# Reshaping an antibody against a fish S100 protein

Near the end of the target's last helix sits a phenylalanine, a broad, nonpolar ring with a second phenylalanine beside it and a short polar tail just beyond. It belongs to Protein S100 from the fish group Percomorphaceae, and the binder is an antibody Fv.

Target sequence: MSELQTAMNTLLKVFHSYSGKEGDKFKLNKSELKKLLTTELEIVGKNGNVERLMQDLDLDKDGEVDFQEYVNFVATVTMMMDEFFQRNK

Starting VH and VL: VH: EVQLVESGGGLVQPGGSLRLSCAASEFTVSDYAMSWVRQAPGKGLEWVSVILNEYLIFYADSVKGRFTISRDSSKNTLYLQMNSLRAEDTAVYYCARIERDSIAAYWGQGTLVTVSS VL: DIQMTQPPSPLFASVGDRVTITCRASQSISDGLAWYQQKPGKAPKLLIYKASNLQSGVPSRFSGSGSETEFTLTISSLQPDDFATYYCQQSYSFPLTFGQGTKVEIK

Predicted structure:
Amino acid sequence: MSELQTAMNTLLKVFHSYSGKEGDKFKLNKSELKKLLTTELEIVGKNGNVERLMQDLDLDKDGEVDFQEYVNFVATVTMMMDEFFQRNK
Amino acid sequence: EVQLVESGGGLVQPGGSLRLSCAASEFTVSDYAMSWVRQAPGKGLEWVSVILNEYLIFYADSVKGRFTISRDSSKNTLYLQMNSLRAEDTAVYYCARIERDSIAAYWGQGTLVTVSS
Amino acid sequence: DIQMTQPPSPLFASVGDRVTITCRASQSISDGLAWYQQKPGKAPKLLIYKASNLQSGVPSRFSGSGSETEFTLTISSLQPDDFATYYCQQSYSFPLTFGQGTKVEIK
């Protein structure tokens, strides 16, 4: 299995391991999302940074986060990291 | 000319706290990734922390949970809050401005932190 | 974490020597490597970024080469000002890591 496909499978597994614990098993409530982010993305999970990021990306709206919103969030954070390691001008 | 000036170092007992400051001039501190790097006496360089933006902060494993990097745009100053200090945190602490290629082109002259029981 | 390994210090040399310092990464870092020079009591100074690019204001006797896992810093003709410790640093992924340093001392 390629590295990219492994990454995609991991992204799925991580989401469902948190969404499957309470409430709607196919969505994350705010508590589950915060726990996922603080546990799996330690780079954003400390000292209130996670809650501000959730707010600024509209992930803390009423209701729950579905898989599409989670993937968009992960992509956004990945793009922020890529800007830091920019390889060309 | 870009300048970085560290302050706040000193002698502290194990378990104590210090806050280091890094005053920046000729650029806005919030426009760049900023980093702390330390060097124990007679030893090599060790990366401590970087703040990329308001959302993304990275720490070395050796300081996670004890140290907090932050910045104050109104004072154009980078901070390192160091709690639960240990003897192994004894070092000269440098602040650095990080360029887009993750390199440190501008460094302060450092401030010494001594943690002694 | 990506470990950066430099040869044991010190490296003894004379003025005029060609000096080569190596740095090895525990995994590929493409060209994401910087070299720093540090003299006692001073902050590090950036010499080379992205493996081979000379930082502004650095003398042309310094050069960098390599990619992936093996990198070198070369001083074509050592000058008195070049006796110092040299660190490589990977700039590819977090956590950022430095080599242990290589001290160039007078023979």

The structures here are computed, as is every verdict on binding drawn from them; nothing is measured. Each design is compared with the reference, the best design so far. Residues are numbered sequentially along each chain, not by an antibody scheme.

## VH serine 102 to asparagine and VL serine 93 to alanine

What happens when a CDR-H3 serine becomes an amide and a CDR-L3 serine loses its hydroxyl?

Prediction: Binding is expected to stay about the same, and the start remains the reference.

The starting antibody has no reliable placement on the target. Here, VH Asn102 hydrogen-bonds to target Arg87, including its backbone, while VL Ala93 grazes target Asn88. These contacts bring no clear advantage.

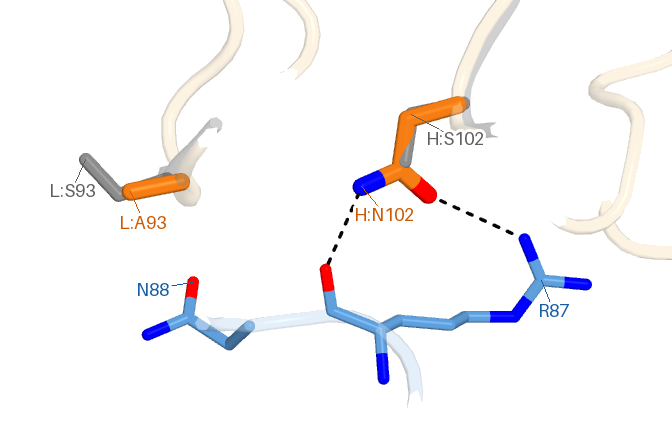
VH serine 102 to asparagine and VL serine 93 to alanine near target Arg87 and Asn88, with the old binder overlaid on the new pose (old side chains gray, new orange, target residues blue). Dashes in these pictures mark polar contacts in a single prediction; the discussion ignores those that don't recur across predictions.

## VH arginine 100 to glycine and isoleucine 103 to glycine

How does CDR-H3 respond to shedding two large side chains?

Prediction: The design comes out about level with the reference and is set aside.

The antibody's position is uncertain both before and after, so there are no dependable contacts to interpret.

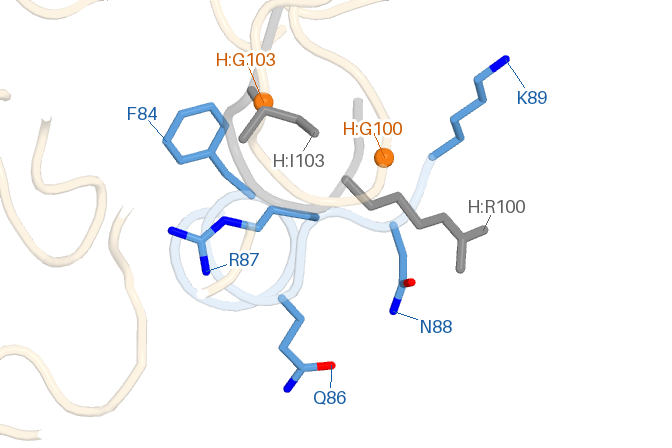
VH arginine 100 to glycine and isoleucine 103 to glycine, with target Phe84 and Gln86 through Lys89.

## VH isoleucine 98 to methionine and serine 102 to alanine

What do a flexible methionine and a small alanine do in CDR-H3?

Prediction: This design is expected to be a stronger binder, and it becomes the reference.

An uncertain placement gives way to a defined one. VH Met98 rests against target Phe84, while VH Ala102 nestles against target Phe84 and Phe85 and forms a backbone hydrogen bond with Phe84. Nonpolar side chains plausibly suit these rings, though neither replacement can be credited alone.

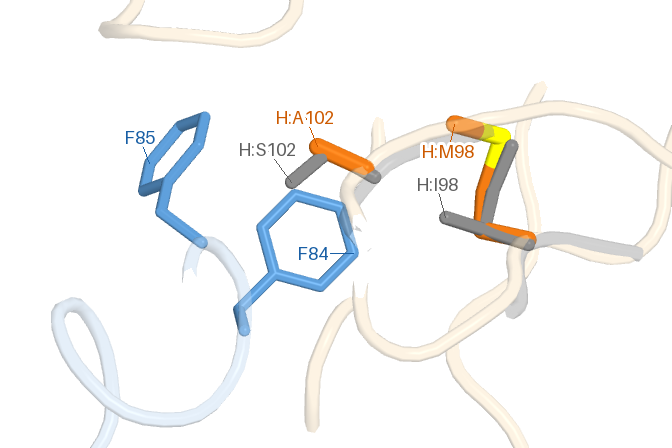
VH isoleucine 98 to methionine and serine 102 to alanine beside target Phe84 and Phe85, with the old binder overlaid on the new pose.

## VH aspartate 101 to glycine

Does removing the neighboring acidic side chain matter?

Prediction: The replacement is predicted to stabilize the complex and is carried forward.

VH Asp101 only skims target Phe84, Gln86, Arg87 and Asn88. The glycine instead makes a backbone-to-backbone hydrogen bond with Phe84. Its small size and flexibility may let the loop approach the helix end more comfortably.

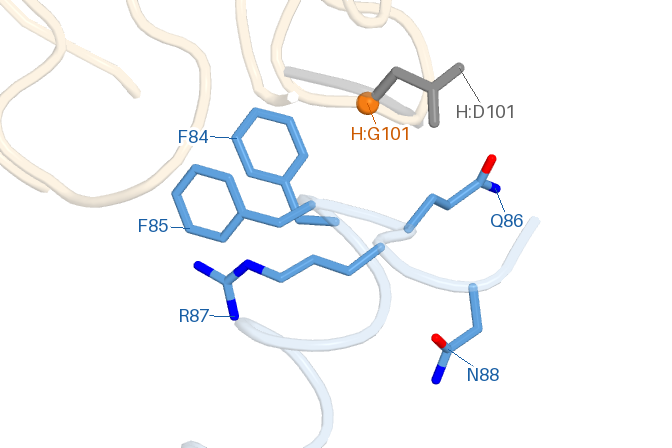
VH aspartate 101 to glycine, with target Phe84 through Asn88.

## VL glutamine 55 to alanine

What follows from trimming a polar side chain in CDR-L2?

Prediction: The change is predicted to be harmless, but the reference stays.

Neither residue keeps up any contact with the target, which probably explains the indifference.

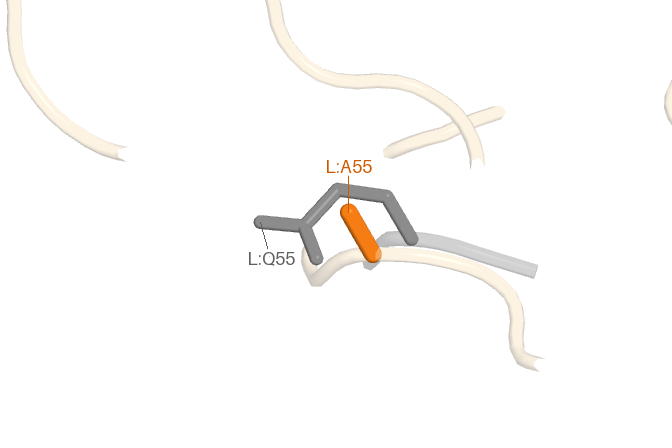
VL glutamine 55 to alanine, with no target residue near enough to draw.

## VH isoleucine 57 to alanine and tyrosine 59 to arginine

How does CDR-H2 fare with less bulk at one position and a positive charge at another?

Prediction: The pair comes out ahead, giving a new reference.

Previously, VH Ile57 brushes target Leu41, Glu42 and Val44, and VH Tyr59 lies against Glu42. Now both new residues press against that glutamate, Ala57 adding a backbone hydrogen bond and Arg59 a salt bridge. Arginine complements the negative charge, and alanine may let the backbones draw together.

The antibody also shifts. VH Ile51 meets target Val44, and VH Tyr55 leaves target Leu53 for Asn49 and a backbone bond with Val44. VH Leu56 loses target Met81, and VH Met98 loses target Phe84. The predicted gain cannot be assigned to one part of this rearrangement.

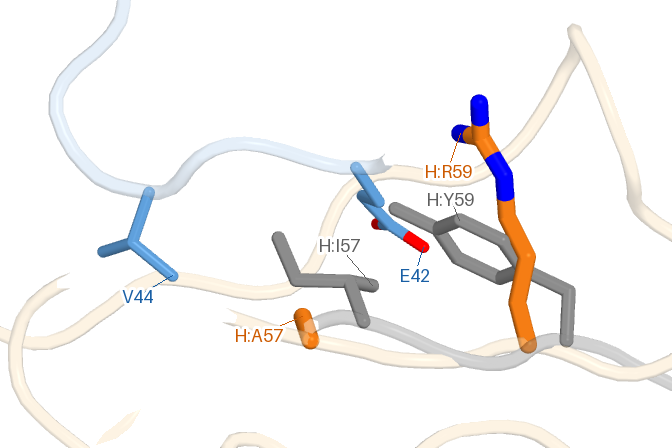
VH isoleucine 57 to alanine and tyrosine 59 to arginine beside target Glu42 and Val44.

## VH tyrosine 32 to aspartate and leucine 52 to glutamine

What comes of making CDR-H1 and CDR-H2 more polar?

Prediction: A weaker binder is expected, so both replacements are dropped.

VH position 32 has no lasting target contact in either form. VH Gln52 still leans on target Phe84, as leucine does, and adds a hydrogen bond to the backbone of target Met80. VH Val50 also reaches Phe84. Meanwhile, VH Tyr55 trades target Asn49 for Leu53 and Asp56, and VH Arg100 loses its backbone bond to target Lys89.

A polar amide may suit the phenylalanine ring less well than leucine, but the contacts are mixed and the aspartate could also be responsible.

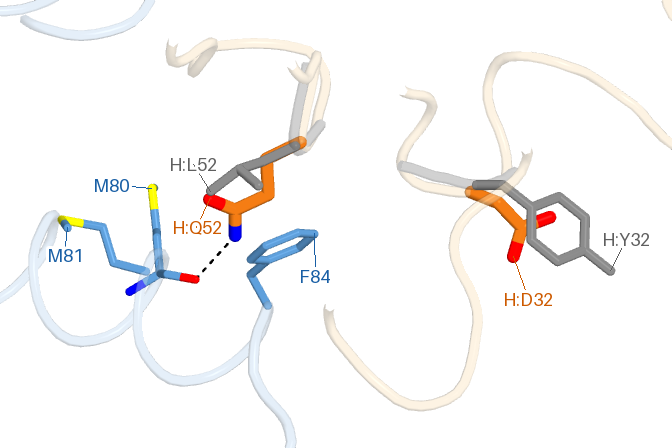
VH tyrosine 32 to aspartate and leucine 52 to glutamine, with target Met80, Met81 and Phe84.

## VH tyrosine 55 to tryptophan

What does a larger aromatic side chain do in CDR-H2?

Prediction: Tryptophan is predicted to be helpful and joins the reference.

VH Tyr55 touches target Asn49 and forms a backbone hydrogen bond with target Val44. Tryptophan keeps both and also reaches target Ile43, Leu53, Phe73 and Met80. Its broader ring system appears to fill a largely hydrophobic pocket more completely. As the only replacement in this design, it can take the credit.

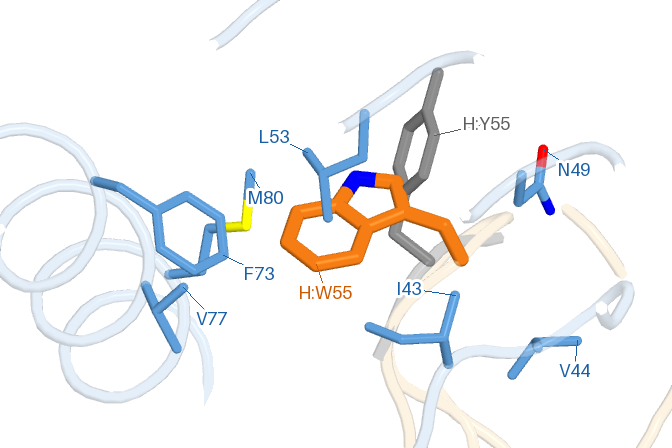
VH tyrosine 55 to tryptophan among target Ile43, Val44, Asn49, Leu53, Phe73, Val77 and Met80.

## VH isoleucine 51 to valine

Does one carbon fewer make a difference at this CDR-H2 position?

Prediction: Little change in binding is expected, and isoleucine stays.

Both branched, nonpolar side chains sit against target Val44, so the shorter one seems to do the same job.

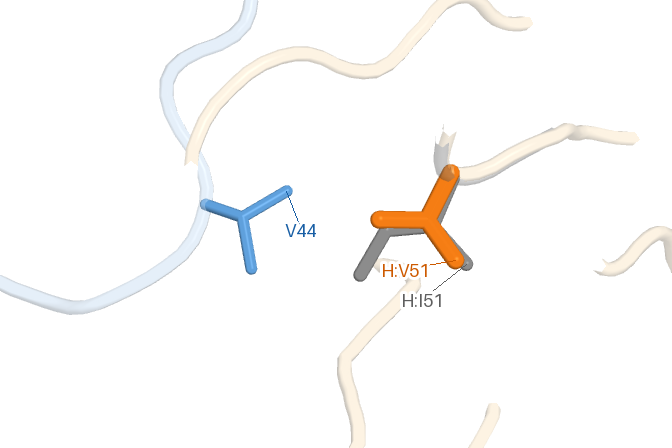
VH isoleucine 51 to valine next to target Val44.

## VH asparagine 53 to leucine

What if a CDR-H2 amide becomes a hydrocarbon of similar size?

Prediction: Leucine is predicted to destabilize the complex and is not kept.

VH Asn53 scarcely reaches target Met80, whereas leucine settles against it. Elsewhere, VH Glu99 loses contact with target Lys89. These contacts do not readily explain the setback. Asparagine may support a loop shape that leucine adopts less easily.

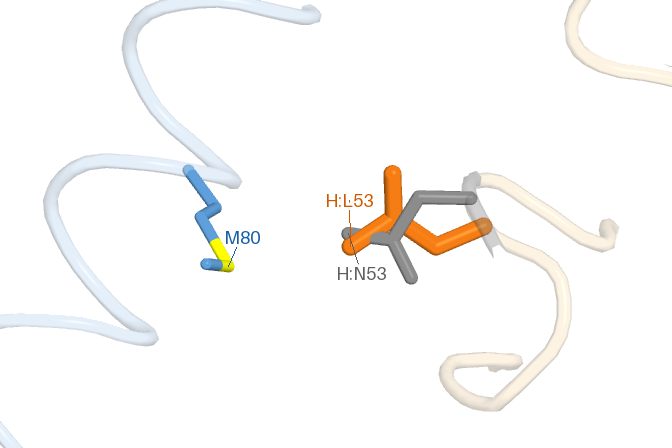
VH asparagine 53 to leucine beside target Met80.

## VL tyrosine 92 to phenylalanine

Does this CDR-L3 ring's hydroxyl matter?

Prediction: Its removal is predicted to be harmless, and the reference is unchanged.

Either ring only grazes target Phe85. Farther away, VH Met98 and Ala102 gain contacts with target Phe84 while VH Arg100 loses its bond to target Asn88, with no evident net effect.

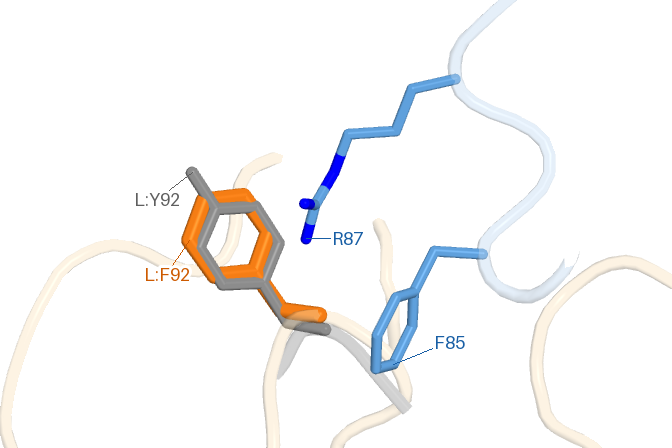
VL tyrosine 92 to phenylalanine near target Phe85 and Arg87.

## VL serine 93 to valine

How about a branched, nonpolar side chain next door?

Prediction: The design roughly ties with the reference, so serine stays.

Valine, like serine, makes only glancing contact with target Phe85. VH Met98 and Ala102 gain contacts with target Phe84, while VH Glu99 and Arg100 lose theirs with the target's tail.

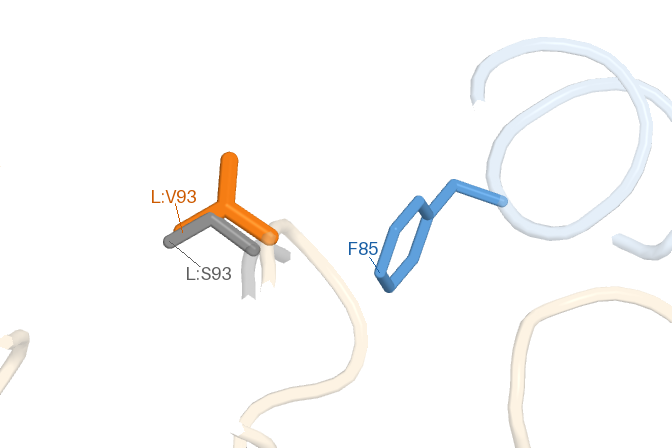
VL serine 93 to valine near target Phe85.

## VH arginine 100 to glutamate

What does reversing a charge in CDR-H3 do?

Prediction: The design is expected to be neither a stronger nor a weaker binder, and arginine is retained.

VH Arg100 hydrogen-bonds to the backbones of target Asn88 and Lys89. Glutamate instead rests against Asn88 and hydrogen-bonds to it. VH Gly101 switches its backbone bonding from target Arg87 to Phe84 and Gln86, VH Met98 regains target Phe84, and VH Glu99 leaves target Lys89. The tail seems able to accommodate either charge.

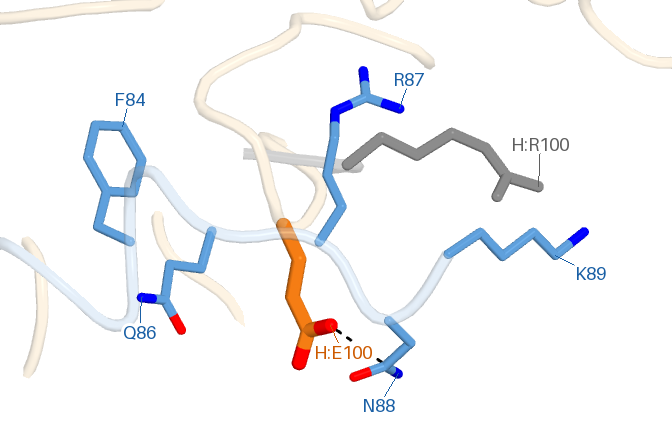
VH arginine 100 to glutamate, with target Phe84 and Gln86 through Lys89.

## VL lysine 50 to phenylalanine

How does a ring compare with a positive charge in CDR-L2?

Prediction: They come out about even, leaving the reference in place.

VL Lys50 brushes target Gln86 and Arg87, and phenylalanine meets them more fully. CDR-H3 again gains contacts at target Phe84 and loses others at Asn88 and Lys89. Extra packing on this polar stretch seems to count for little, or to be offset.

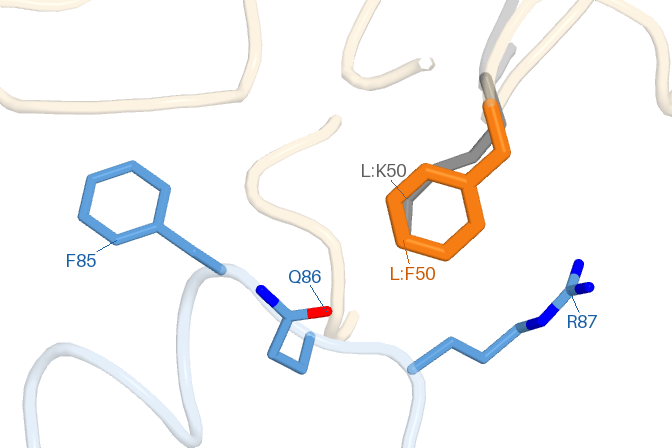
VL lysine 50 to phenylalanine beside target Phe85, Gln86 and Arg87.

## VH tyrosine 32 to arginine

What is the effect of a positive charge in CDR-H1?

Prediction: The complex is predicted to be about as stable as before, and tyrosine stays.

Neither side chain consistently reaches the target. VH Met98 picks up target Phe84, while VH Glu99 and Arg100 give up contacts with the tail, another apparently neutral exchange.

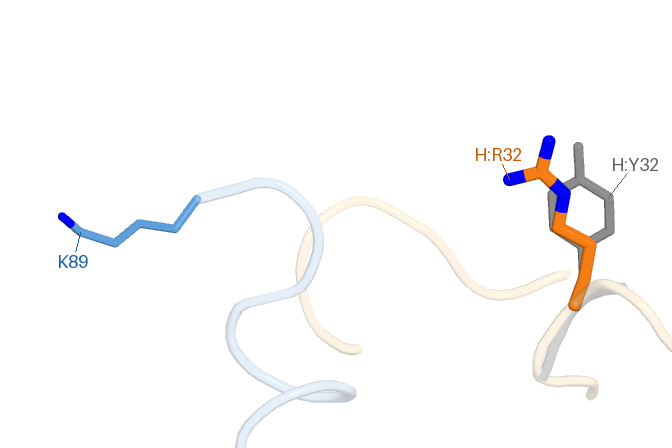
VH tyrosine 32 to arginine, with target Lys89.

## What this target wants from a binder

The best design is the one that introduces VH tyrosine 55 to tryptophan. It also carries isoleucine 57 to alanine, tyrosine 59 to arginine, isoleucine 98 to methionine, aspartate 101 to glycine and serine 102 to alanine, all in VH. Its interface is confidently modelled, and it is expected to be a far stronger binder than the start.

Final VH and VL: VH: EVQLVESGGGLVQPGGSLRLSCAASEFTVSDYAMSWVRQAPGKGLEWVSVILNEWLAFRADSVKGRFTISRDSSKNTLYLQMNSLRAEDTAVYYCARMERGAIAAYWGQGTLVTVSS VL: DIQMTQPPSPLFASVGDRVTITCRASQSISDGLAWYQQKPGKAPKLLIYKASNLQSGVPSRFSGSGSETEFTLTISSLQPDDFATYYCQQSYSFPLTFGQGTKVEIK

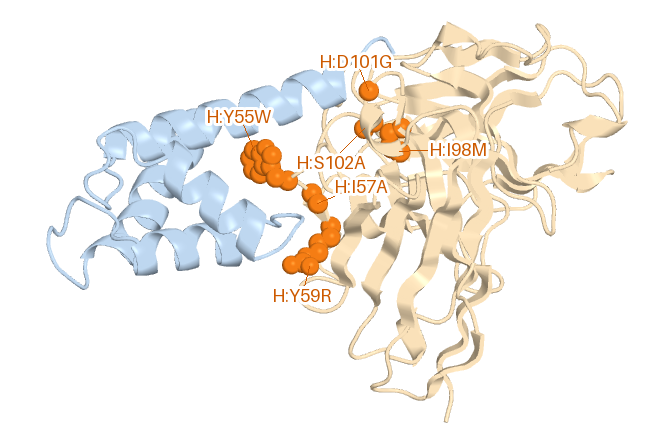
The final complex, with the target pale blue, the binder pale orange and side chains that differ from the start as orange spheres.

The predictions favor nonpolar cover for the target's helices. A large aromatic at VH 55 fits among target Ile43, Leu53, Phe73 and Met80, with VH Leu56 on target Val77 and Met80 and VH Phe58 on target Met81. The target's Phe84 and Phe85 are surrounded by VH Ala33, Leu52 and Ala102 and VL Phe94 and Leu96.

They also favor small residues where backbones meet: glycine at VH 101, and alanine at VH 57 paired with arginine at VH 59 against target Glu42. Alanine at VH 102 is supported only together with VH Met98, whose target contact comes and goes.

The predictions argue against leucine at VH 53 and against combining aspartate at VH 32 with glutamine at VH 52. They show little reward for changing side chains that miss the target, or for adding side-chain contacts to its polar tail.